Fitting a minibinder to a barstar family protein from Nocardia

The site on this Nocardia barstar family protein mixes acidic side chains with aromatic rings and small alanines, mostly on helices. A binder has to cover the nonpolar surfaces while leaving the charged groups access to water or to polar partners.

Target sequence: MDQNQGLHLDVVASTLQDFSAVEIQRENSGYRAVHVRGQHIATTAELFTEFAAAFQFPWYFGQNWAAFDECMRDLDEWLPPGTQGYALAVWNADTVLVKDKSALEAFVDSLNFIHQELAEPSGLVSTGTGTGVASPTPRGFQVVLHCEPGAHDRLLSRWTHAGARLNPPAAAHL

Starting minibinder, 69 residues: SEIVVEDIIERLREILPPERAEHLAKQLRLIYKRLERNGGDSPEAYRRFRADLDEFARQDGLPSIDEMI

Co-folded model of the target and the binder:
Amino acid sequence: MDQNQGLHLDVVASTLQDFSAVEIQRENSGYRAVHVRGQHIATTAELFTEFAAAFQFPWYFGQNWAAFDECMRDLDEWLPPGTQGYALAVWNADTVLVKDKSALEAFVDSLNFIHQELAEPSGLVSTGTGTGVASPTPRGFQVVLHCEPGAHDRLLSRWTHAGARLNPPAAAHL
Amino acid sequence: SEIVVEDIIERLREILPPERAEHLAKQLRLIYKRLERNGGDSPEAYRRFRADLDEFARQDGLPSIDEMI
């Protein structure tokens, strides 16, 4: 299977100040960078609240995984023409879901699903009105996990046990 | 699977205001699409599918999945 079938996550161990360069580089590469604050995501409910704020989910967002996937999939409708997709930065990712540890697997699975959904060439078929493309433009979805240097081993252990595929260090600097 | 999701959608249209029913129908179809993308027939994918349906049904005012099928 080719690379479009699975999401590979980058990991960066640095201060948050130094991490800002990663977000800037992703924007310079044509992605819209959005961050979520892992220290505010100790539970699944907090994850939903943090994402709703960061991505501006509708007020009626139902606070469950199906509603989360719906809102994240619909993000491609707001991207300007020529934008390649989203780059999600998870700050302090070692702290994500520390009070709901089993939910990290669900979160990883959701990130993989969103990646597949945004890469799909056609989601909603155009009515043929001429107001847009006949089918949605494929979009990328990148995920970069940040942690402070001292938390790197914990981040790697938790996220790989939850099923995350992490880029090898040599590939990450490209 | 697809038949189950469409049966649930029809039930929701009977008991909820139209705008809410169609919004929830969109979520149900995404739950099914996730099952398809995760292999459809695998026990792991189906277990997640059922868990997603059960979580979905815990939203306010909804019957349990078993009551809707």

Each design in this ranked series is made from the running best and compared with it. All structures and binding effects are computed estimates, which only experiments could confirm.

Problem: Binder L30, on helix 2, rests against target E70 and R73. Could L30Q boost affinity for the target?

Solution: No, it is predicted to reduce binding, and the start remains the running best. No reliable bound structure emerges. A polar amide may be a poor replacement for leucine against the hydrocarbon stems of these charged residues.

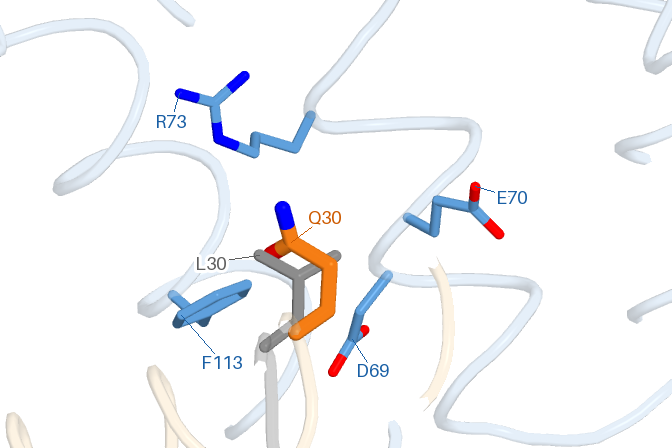
L30Q is shown with the old side chain gray, the new one orange, and target D69, E70, R73 and F113 blue. Throughout, dashed lines are the polar contacts of just the one model drawn; a bond that most other predictions lack is treated as absent in the text.

Problem: Binder loop residues V4 and G40 have no lasting contact with the target. What happens to binding with V4D and G40R?

Solution: Predicted binding improves greatly, and this becomes the running best. Neither new residue engages the target, but binder R34 and R48 gain hydrogen bonds to target S110, and R48 also bonds to the backbone of target A106. The effect may be indirect, and neither mutation can be credited alone.

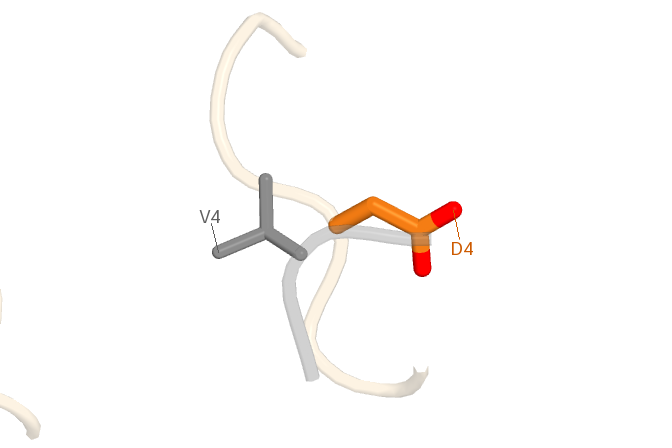
V4D is shown, with no target residue near enough to draw.

Problem: Binder L30 now touches target F113 as well as E70 and R73. How does L30I compare with the running best?

Solution: It is expected to underperform and is set aside. Isoleucine keeps the same neighbours, but hydrogen bonds from binder H23 to target E70 and from binder R34 to target S110 disappear. Branching nearer the backbone may shift how the helix sits.

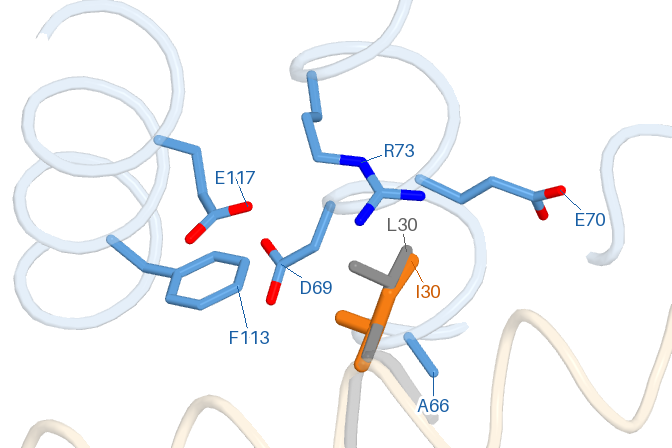
L30I is shown among target A66, D69, E70, R73, F113 and E117.

Problem: Binder F56, on helix 3, makes no consistent target contact. Could F56L strengthen binding?

Solution: No, modelled binding weakens, so F56 stays. Leucine grazes target N64. Elsewhere, binder L30, R37 and R48 gain contacts, while H23 and R34 lose hydrogen bonds and E55 loses its packing against target N64. These mixed changes offer no clear explanation.

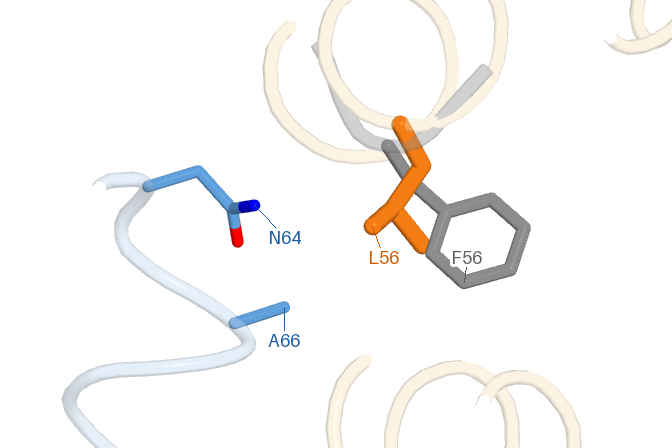
F56L is shown beside target N64 and A66.

Problem: Binder L30 lies against target E70, R73 and F113. On helix 3, binder R48 forms a salt bridge with target D109, leans on A106, and hydrogen-bonds to S110 and the A106 backbone. What happens when the binder carries L30Q and R48I?

Solution: Computed binding deteriorates sharply, and the pair is dropped. The binder cannot be placed with confidence. Isoleucine lacks arginine's charge and hydrogen-bond donors, which plausibly adds to the cost already seen for L30Q.

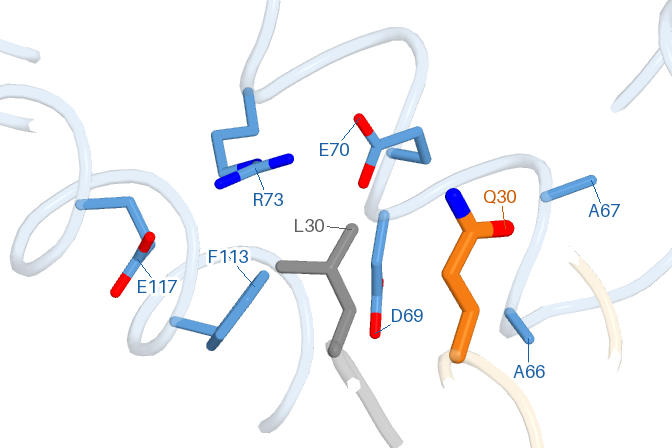
L30Q is shown with nearby target residues, including E70, R73 and F113.

Problem: Binder R48 engages target A106, D109 and S110. How does R48Y alone measure up to the running best?

Solution: It is predicted to fall far short and is not kept. There is no dependable complex to inspect. Tyrosine can donate a hydrogen bond, but its neutral, rigid ring probably cannot stand in for a flexible, positive side chain beside target D109.

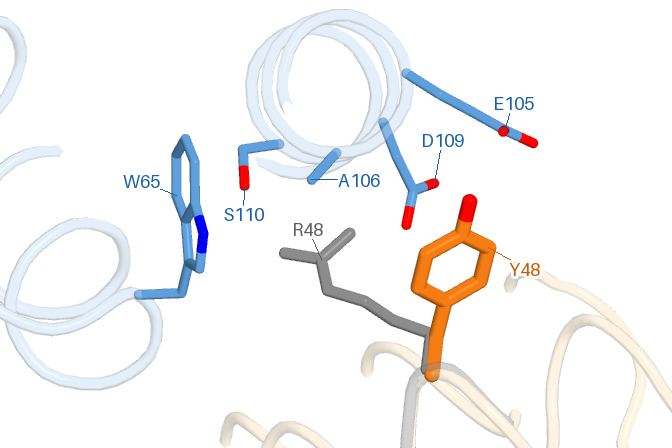
R48Y is laid onto the earlier design's pose beside target W65, E105, A106, D109 and S110.

Problem: Binder H23, on helix 2, touches target Y60 and hydrogen-bonds to E70. Binder E55, on helix 3, touches target N64 and hydrogen-bonds to the W65 backbone. Could H23R with E55D boost affinity?

Solution: No, the pair is expected to reduce binding, and the running best stands. R23 keeps the Y60 contact without the hydrogen bond. D55 only brushes N64 and misses the backbone, perhaps because aspartate is one carbon shorter. Binder L30 adds contact with target D69. Either mutation could account for the decline.

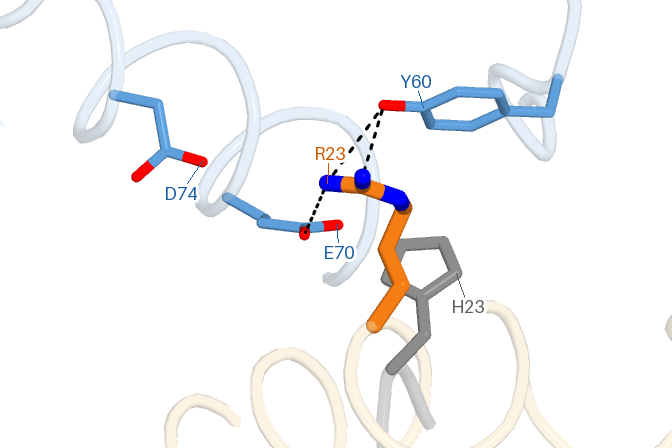
H23R is shown with target Y60, E70 and D74.

Problem: On helix 2, binder I31 covers target A66, and binder N38 hydrogen-bonds to target D109. Binder R37 lies along target F113 and Q116 and forms salt bridges with E117 and E120. What happens with I31V, R37K and N38Y?

Solution: Predicted binding deteriorates greatly, and none is carried forward. The bound arrangement is uncertain. Valine's smaller size, lysine's shorter reach and tyrosine's bulk could each contribute, but this design cannot separate them.

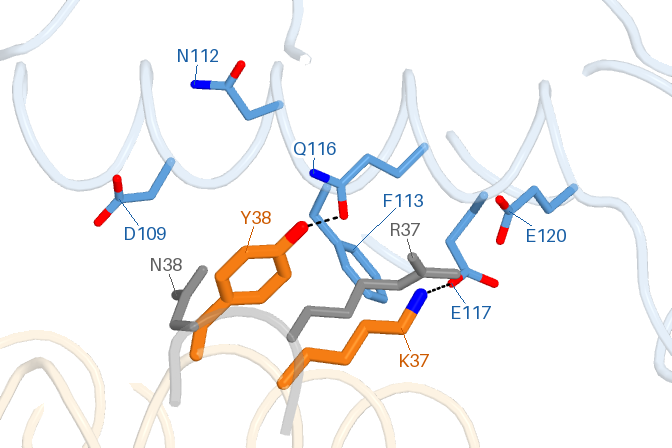
R37K and N38Y are shown with target D109, N112, F113, Q116, E117 and E120.

Problem: Binder R48 combines packing against target A106 with hydrogen bonds and a salt bridge to target D109. How does R48M fare against the running best?

Solution: It underperforms by a wide margin in the prediction, so arginine stays. No trustworthy pose results. Methionine is also long and flexible, which suggests that arginine's charged, hydrogen-bonding tip is what matters.

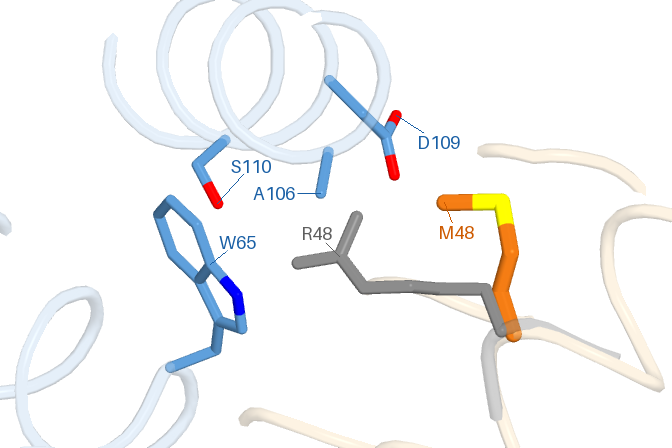
R48M is overlaid on the earlier design's pose with target W65, A106, D109 and S110.

Problem: Binder Q59, on helix 3, only skims target N64. Could Q59T raise affinity?

Solution: Yes, it is predicted to boost binding and becomes the running best. T59 both nestles against N64 and hydrogen-bonds to it. Binder R48 adds packing against target D109, while binder R34 loses its bond to target S110. Threonine's compact hydroxyl and methyl groups seem to suit this target loop better than a longer amide.

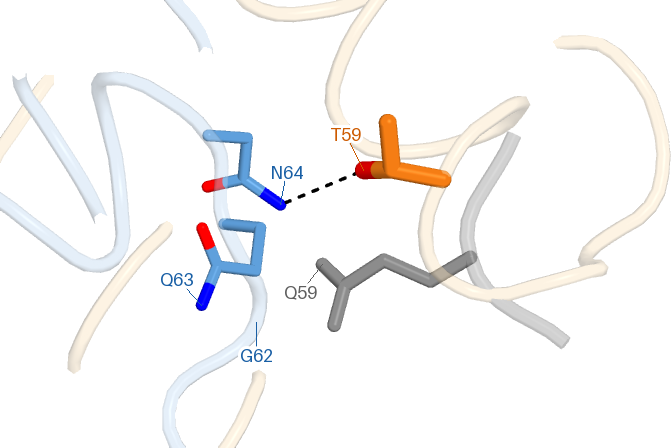
Q59T is shown beside target G62, Q63 and N64.

Problem: Binder L30 contacts target D69, E70, R73 and F113. Binder R34, on helix 2, pairs with target D69 and D109 and rests on F113, while binder E55 meets target N64 and the W65 backbone. What happens with L30V, R34K and E55D?

Solution: Modelled binding falls steeply, and the design is discarded. K34 retains the salt bridges and bonds to target S110, but V30 reaches only E70 and F113, and D55 scarcely meets N64 and W65. Binder Q27 loses packing against target A66 and E70, and binder R48 loses its bond to the target backbone. The shorter side chains may collectively loosen the fit.

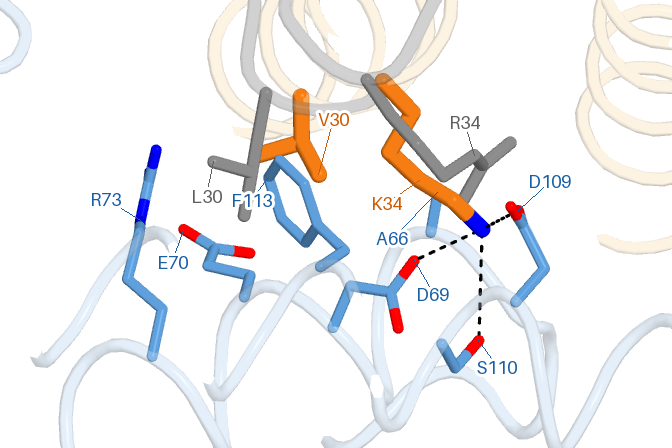
L30V and R34K are shown with target residues including D69, E70, R73, D109 and F113.

Problem: Binder R48 now presses against target D109 as well as A106, with its polar bonds intact. How does R48M compare with the running best in this setting?

Solution: It is again expected to underperform heavily and is rejected. No convincing complex forms in the model. The added contact at binder T59 apparently cannot make up for losing this arginine.

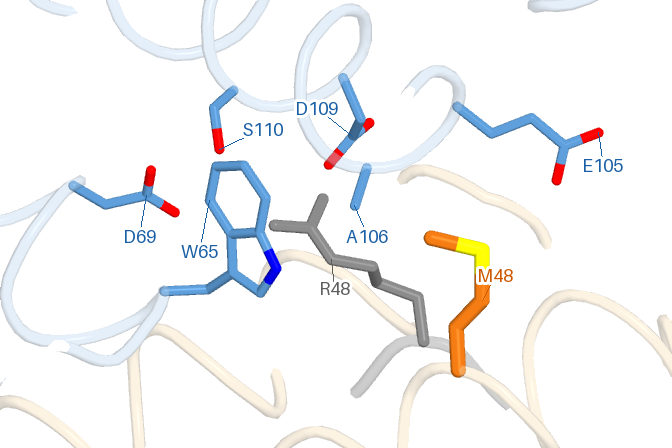
R48M is shown with target W65, D69, E105, A106, D109 and S110.

Problem: Binder D7, in helix 1, has no persistent target contact. Could D7P boost affinity?

Solution: Yes, computed binding improves, and D7P joins the running best. Proline makes no stable contact either, so the interface does not explain the gain. Proline often disrupts helices but can suit their first turn, so a local effect on the fold is possible.

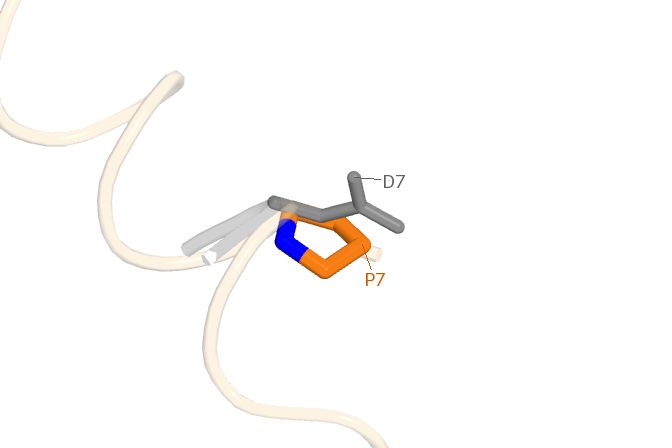
D7P is shown, with no target residue within drawing distance.

Problem: Binder F56 now lightly touches target N64 and A66. What happens to binding with F56L here?

Solution: Predicted binding deteriorates markedly, and the running best is unchanged. The binder's placement is too uncertain to assign contacts. In this sequence the ring may support the binder's shape, since its faint target contacts hardly explain so large a loss.

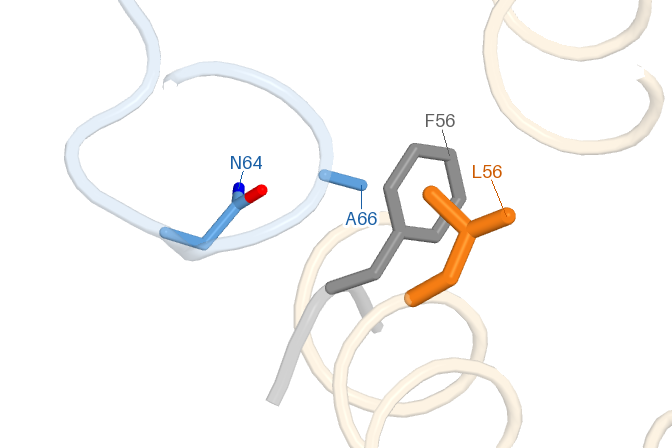
F56L is shown next to target N64 and A66.

Problem: Binder H23 touches target Y60 and bonds to E70, binder Y32 on helix 2 has no regular target contact, and binder F56 grazes target N64 and A66. How does a design with H23R, Y32D and F56L compare with the running best?

Solution: It is predicted to outperform it, and all three mutations are carried forward. R23 touches Y60 without the E70 bond, D32 has no lasting target contact, and L56 just brushes N64. These contacts do not explain the gain. F56L alone and H23R with E55D both ranked lower, so the surrounding sequence seems to matter, but no design isolates Y32D.

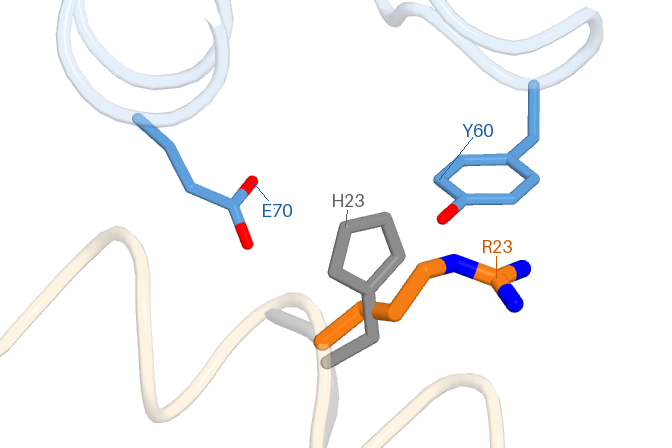
H23R is shown with target Y60 and E70.

Problem: On helix 2, binder K26 forms salt bridges with target E70 and D74 near the like-charged R73, and binder K33 touches target F113 and pairs with E117. On helix 3, binder E44 sits near the similarly negative target E105. Could K26H, K33V and E44H strengthen binding?

Solution: No, they are expected to reduce binding greatly and are not kept. The model settles on no reliable pose. Giving up the lysine salt bridges probably outweighs any relief from repulsion, though the individual effects are unknown.

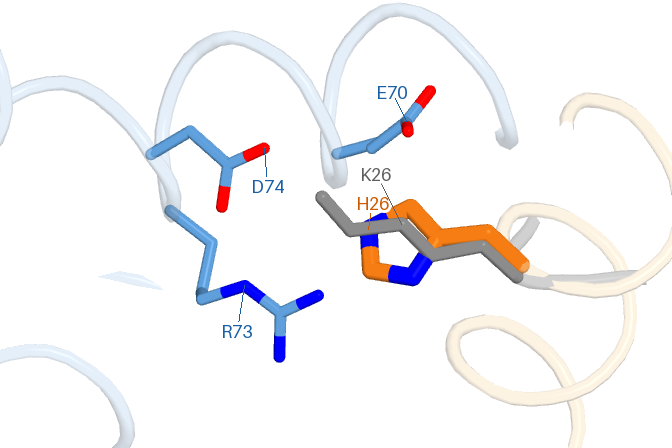
K26H is laid onto the earlier design's pose with target E70, R73 and D74.

The overall best carries V4D, D7P, H23R, Y32D, G40R, F56L and Q59T. Its predicted binding is far better than that of the start, and its interface is modelled with confidence.

Final sequence: SEIDVEPIIERLREILPPERAERLAKQLRLIDKRLERNGRDSPEAYRRFRADLDELARTDGLPSIDEMI

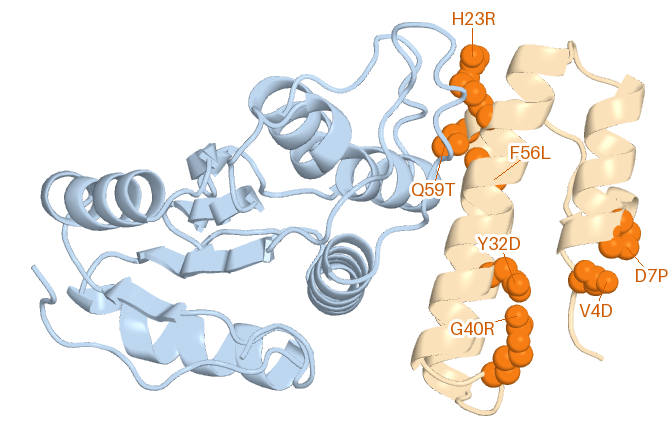
The whole final complex is shown with the target pale blue, the binder pale orange, and side chains that differ from the start as orange spheres.

For this target, the predictions favor long, positive side chains facing its acids. The clearest case is binder R48, which engages target A106, D109 and S110. Binder K26, K33, R34 and R37 supply the other salt bridges, although their mutations are tested only in groups. Among these charges, binder position 30 favors leucine over isoleucine or glutamine, lying against target D69, E70, R73 and F113. Nearby, binder Q27 and I31 cover target A66.

Around target N64, the predictions favor polar groups of suitable reach: a compact threonine at binder position 59 and probably glutamate at 55, which reaches the target W65 backbone. Preferences at binder positions 23 and 56 appear to depend on the rest of the sequence, and positions outside the interface can matter too. The predictions argue against uncharged replacements for binder R48, against removing the interface lysines together, and against shortening several contact side chains at once.